Q: The target is a type II toxin-antitoxin RelE/ParE family toxin from Gordonia malaquae: MDPGDWQIVLSDEVDRWWGTLSPADTDRARVAINRLRTLGPRLRMPHSRQLSHSLWELRFRCDNAHQRINYTIDADRRIVTLTRFRKQRNNERNEVRRAQGALTRFQEGEHR

The starting nanobody, numbered sequentially along its chain, is: EVQLVESGGGLVQAGGSLRLSCVASGITGSISFMAWYRQPPGNERDWVATIGRYGTKYADSVKGRFTVSRDNAKNTLYLQMNSLEPEDTATYYCWDIINNIWGQGTLVTVSS

Folding the sequences together gives this model.
């Protein structure tokens, strides 16, 4: 393993979604995750967008849709995924709010 | 550093059984998606099985004979192989799909 790589941790939601993918779509999702693993915080548009200080959005096409995986960057070169959604015309604001809620719960769990 | 180490390979007679282990070390948190692959002598790696937190999938050639499981407390992945056939002879690898980490492999030889 390359010691410069970032470790990716899937949330239950992202893990469950990943398990629904066909082999071909798994390959597409893996390519997107590989970019994130190798570049970490350096990953930029069109593949990633920073939404706030501690919240990012991974962007890729998979399963005939534009997918979004929200994530945070944690200590020890660890990237923690939070939520996943399919981009639709009017759902981005609600999904960003949901991802922020998941981030807050993750941060609260770190104290326990 | 994250490492995967397979063990449990060896020589077994056709019709016999064998259980392989894959121990993950250096991982913070839980293992997400893991897979077993095998490489028959002189051939490419073939997919055997995949396990996520919420389900498993198997190649048609091993369904009903092989069972994958995990022990999250030990960060260990298992492959139970029953009714082994000579064509199951291969080096068996575990793979962390998300973090793109391969073990070094364990050799299984099935004699007739």

Where does it sit?

A: CDR2 meets the target's helical D12, D15, R16 and G19. CDR1 and CDR3 cover target Q7, I8, L10 and W18, with CDR3 also reaching R30. All structures and binding effects here are computed, not measured.

Q: What do the binder mutations R53L and I98M do?

A: They are predicted to weaken binding sharply. In CDR2, R53 forms salt bridges with target D12 and D15, which leucine cannot do. In CDR3, I98 rests against target I8, L10 and W18. The variant has no reliable pose, so its contacts cannot explain the loss.

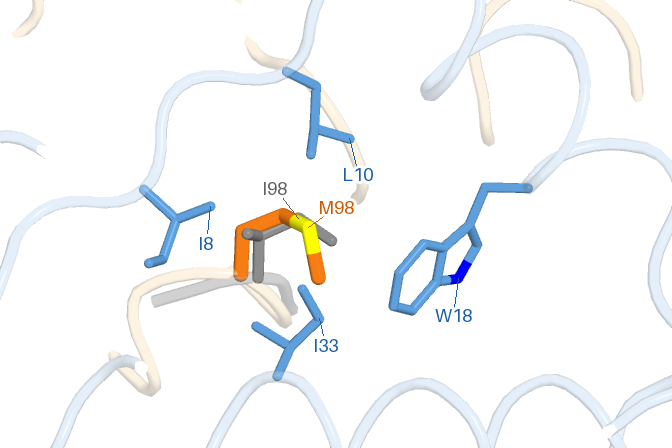
I98M near target I8, L10, W18 and I33, with the old side chain gray, the new orange and target residues blue. These views use one predicted model apiece and draw its polar contacts as dashes; the text goes by what most predictions agree on, which may be fewer bonds.

Q: And S32F with R53H?

A: Predicted binding is much weaker, again without a dependable pose. Phenylalanine may crowd the spot where CDR1's S32 touches target L10, and the shorter, mostly neutral histidine may miss the aspartates.

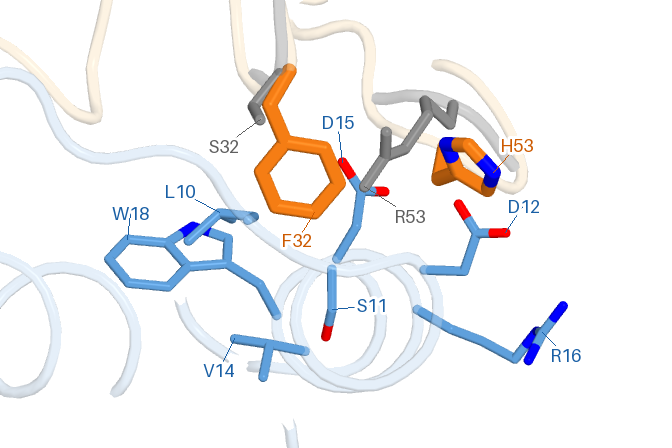
S32F and R53H, overlaid on the earlier pose, near target L10, D12 and D15.

Q: How about S32L with I101T?

A: This step is predicted to weaken binding greatly, and placement is uncertain. It adds bulk beside target L10 and puts a smaller, polar residue where CDR3 touches target M1. Either could be responsible.

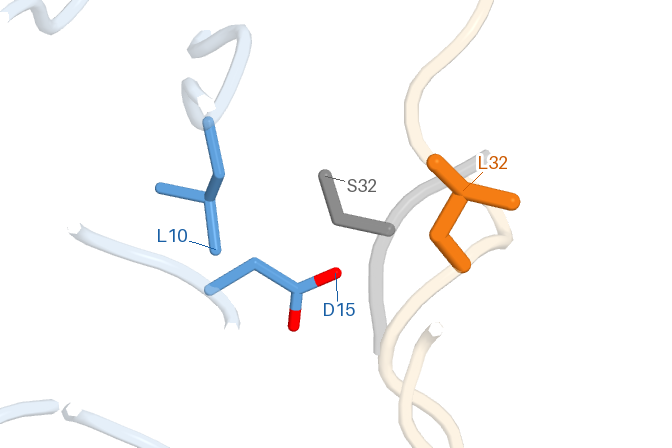
S32L near target L10 and D15.

Q: What does G55Q do?

A: It is predicted to strengthen binding. This CDR2 glycine has no lasting contact, whereas glutamine hydrogen-bonds to the backbone of target R16 and lies against G19. That reach probably outweighs binder F33 losing touch with target L10. The variant becomes the parent sequence.

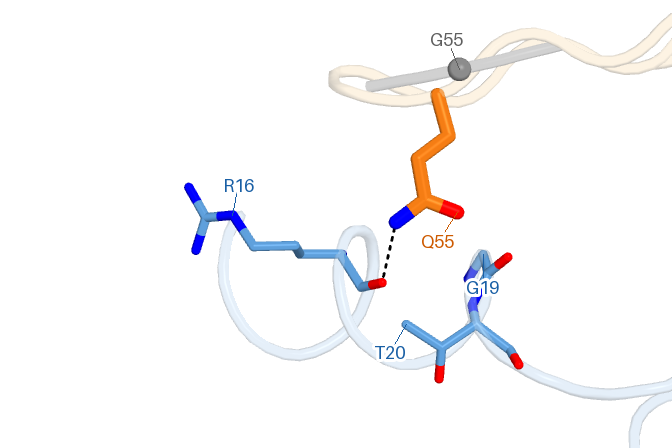
G55Q near target R16, G19 and T20.

Q: And I31L with F33I, in CDR1?

A: Predicted binding strengthens, and both carry forward. Neither residue at 31 holds a target contact. At 33, isoleucine keeps target D15 and W18 and trades G19 for L10. A compact branched chain may suit this largely nonpolar patch, though the mutations are not separated.

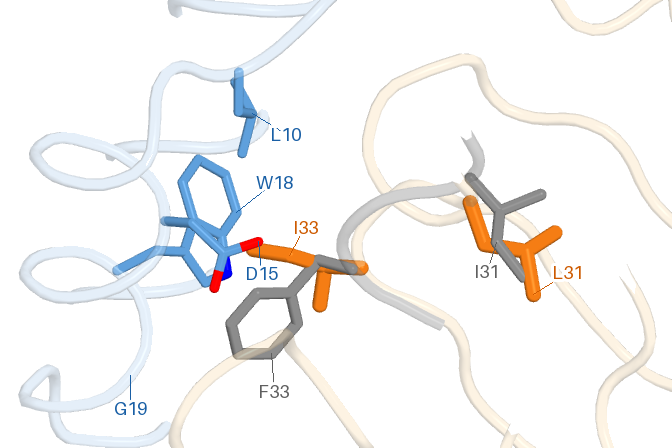
I31L and F33I near target L10, D15, W18 and G19.

Q: What about R53M with Y54M?

A: The pair is predicted to weaken binding severely, so the parent sequence stays. M53 still touches target D15 but loses both salt bridges and the hydrogen bonds to the L10 and S11 backbone. M54 keeps target R16 but gives up tyrosine's hydrogen bond and packing with D12. Methionines seem poor partners for this acidic patch.

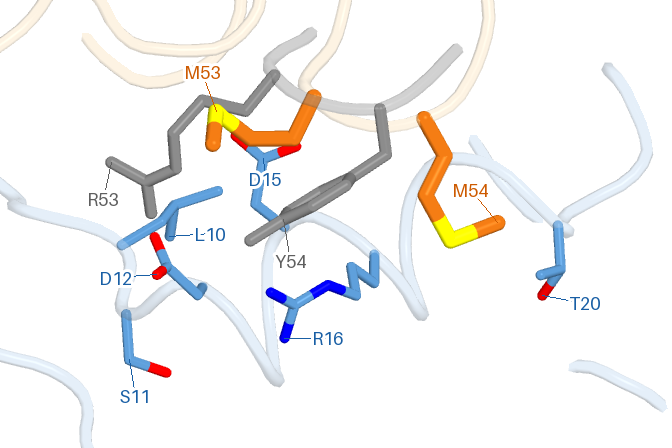
R53M and Y54M near target D12, D15 and R16.

Q: How do I27N and N99Y fare?

A: Binding is predicted to weaken. Position 27 in CDR1 only grazes target Q7 either way. In CDR3, Y99 retains the hydrogen bond to target I8's backbone but swaps M1 for R37. Binder T28 also loses a hydrogen bond to target Q7, so the cause is unclear.

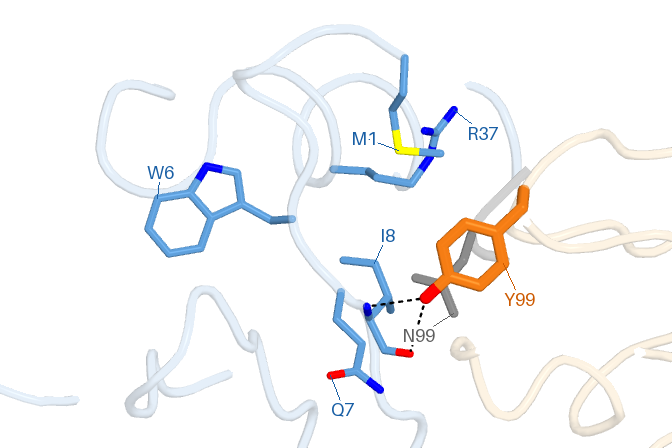
N99Y near target M1, I8 and R37.

Q: And N99K alone?

A: It is predicted to weaken binding. Lysine gives up the bond to target I8 and the contact with M1, merely brushing R37, a like charge. The short, neutral asparagine seems better matched to this strand edge.

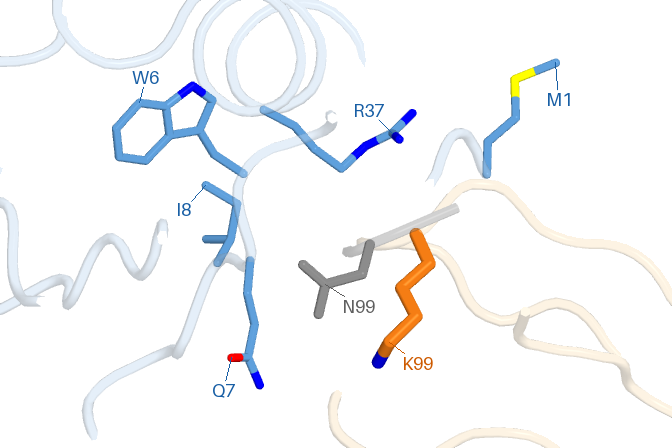
N99K near target M1, I8 and R37.

Q: What does Y54D do?

A: Weaker binding is predicted. Aspartate gains a salt bridge with target R16 but loses tyrosine's contacts with D12, while binder R53 loses its bridge to target D15. An acid beside two target aspartates probably costs more than it gains.

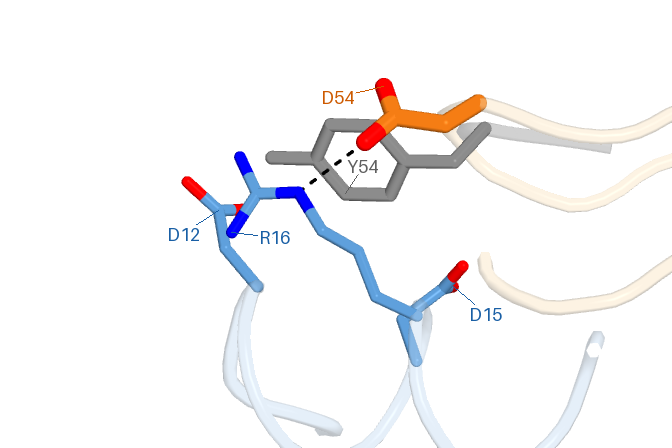
Y54D near target D12, D15 and R16.

Q: And G52R with Q55T, in CDR2?

A: They are predicted to weaken binding substantially. Where glycine skims target D15, arginine forms a salt bridge and reaches G19. But T55 loses glutamine's contact with G19, and binder I33 and R53 each lose a contact with D15. The long chain may displace its neighbours.

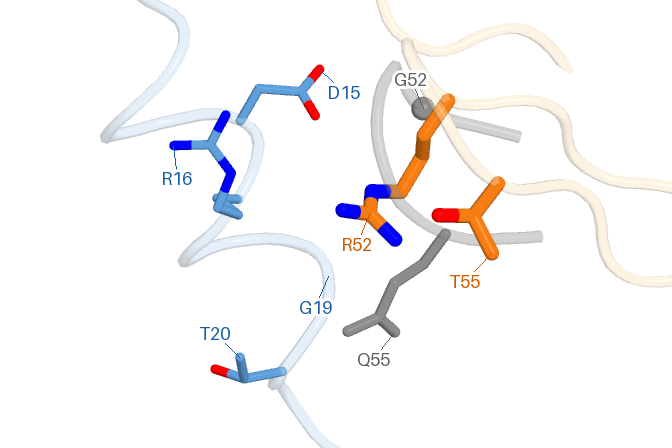
G52R and Q55T near target D15, R16 and G19.

Q: What about G52Y with N99E?

A: Predicted binding weakens steeply. Y52 lies against target W18 and G19, but binder I33's packing and R53's salt bridge with target D15 disappear, again suggesting crowding. E99 loses the bond to target I8's backbone, so both mutations may contribute.

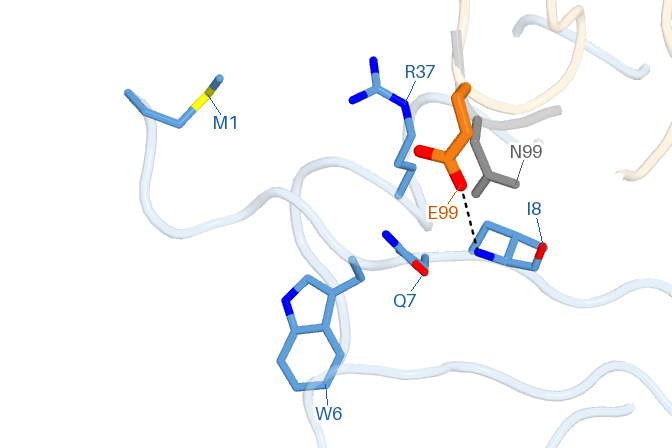
N99E near target Q7, I8 and R37.

Q: How do I33F and N100D fare?

A: Together they are predicted to weaken binding. D100 in CDR3 turns a glancing contact with target R37 into a salt bridge, while F33 trades target L10 for G19. This fits a preference for isoleucine at 33 without isolating it.

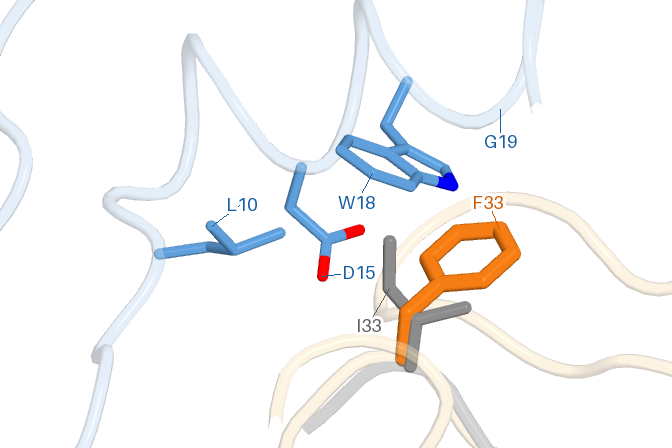
I33F near target L10, D15, W18 and G19.

Q: And I27L with I97E?

A: This step is predicted to strengthen binding, and both join the parent sequence. In CDR3, I97 simply leans on target R30, whereas glutamate forms a salt bridge with it and hydrogen-bonds to W18. L27 still only grazes target Q7, but neighbouring T28 gains contacts with target Q7 and R78. Charge pairing is a plausible reason, though either mutation may help.

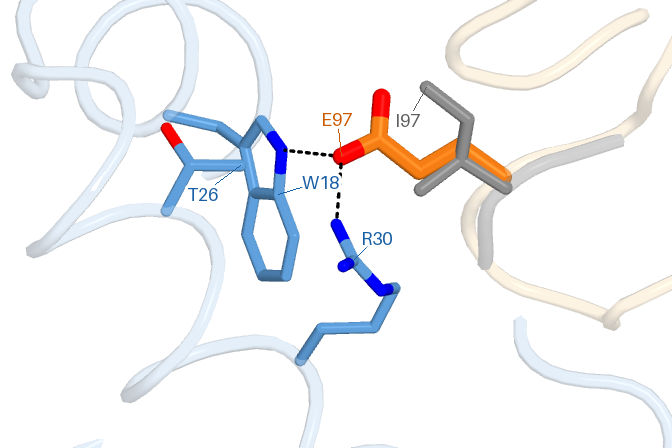
I97E near target W18, T26 and R30.

Q: What about R53K with Y54F?

A: Predicted binding is essentially unchanged, and the parent sequence stays. Lysine preserves arginine's salt bridge with target D12 and its contacts with D15. Phenylalanine loses the hydrogen bond to D12 but covers D12, D15 and R16. The charge and ring seem to matter more than the hydroxyl.

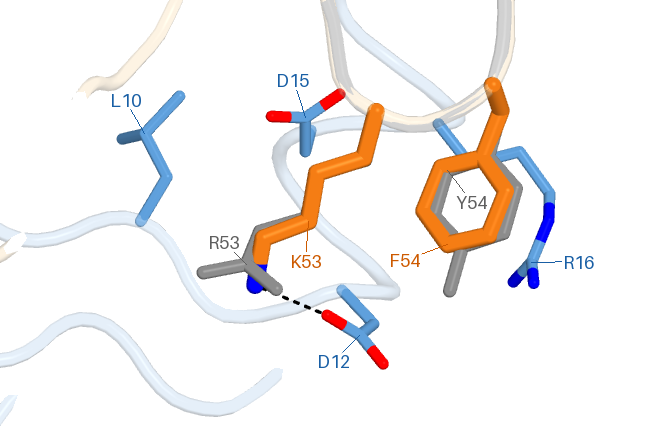
R53K and Y54F near target D12, D15 and R16.

Q: And G29R with K57Q?

A: These are predicted to weaken binding. In CDR1, arginine replaces a glycine that skims target Q7. It touches target V9 but approaches the positive R78, and binder T28 loses its backbone bonds to Q7 and R78. In CDR2, Q57 loses lysine's hydrogen bonds to the backbone of target G19 and L21. Both losses could matter.

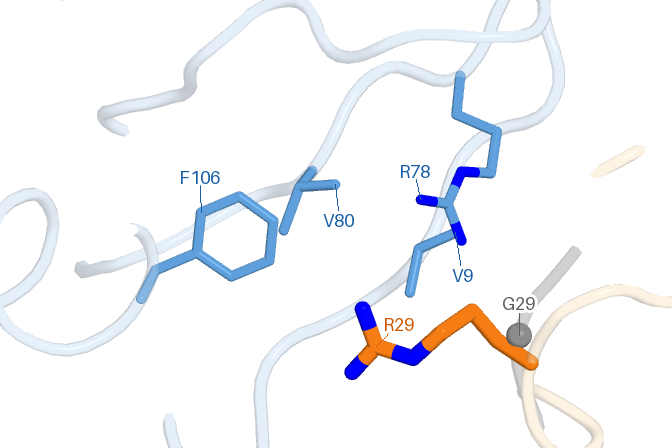
G29R near target V9 and R78.

Q: How about Y54V with N100Q?

A: Much weaker binding is predicted. Valine keeps target R16 but loses D12, probably for lack of reach. Q100 settles against target N34 and R37, yet binder W95, E97 and K57 lose contacts with target R30, W18 and L21, respectively.

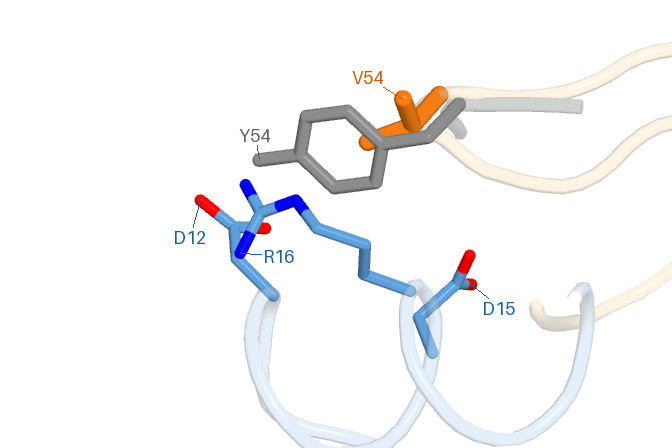
Y54V near target D12, D15 and R16.

Q: Which design comes out best?

A: The one carrying I27L, I31L, F33I, G55Q and I97E. It has a confidently modelled interface and is predicted to bind much more strongly than the start: EVQLVESGGGLVQAGGSLRLSCVASGLTGSLSIMAWYRQPPGNERDWVATIGRYQTKYADSVKGRFTVSRDNAKNTLYLQMNSLEPEDTATYYCWDEINNIWGQGTLVTVSS

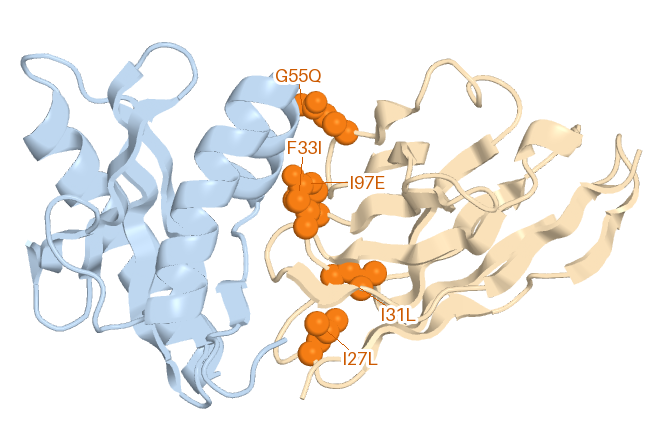
The final complex, with the target pale blue, the binder pale orange and side chains differing from the start as orange spheres.

Q: What does this target want from a binder?

A: In CDR2, the predictions favor a positive residue at 53 and an aromatic ring at 54 against target D12, D15 and R16. They favor glutamine at 55 and lysine at 57 along the target backbone around G19.

Over target I8, L10 and W18, they favor branched nonpolar residues at binder 33 and 98. They also favor glutamate at 97 facing target R30, with N99 and T28 bonding to the target strand at I8 and Q7.

They disfavor an acid at 54 and lysine at 99. Judging only from paired mutations, it also seems best to avoid bulk at 32 or 52, an uncharged residue at 53, and positive charge near target R78. A new salt bridge does not appear to pay when existing contacts are lost with it.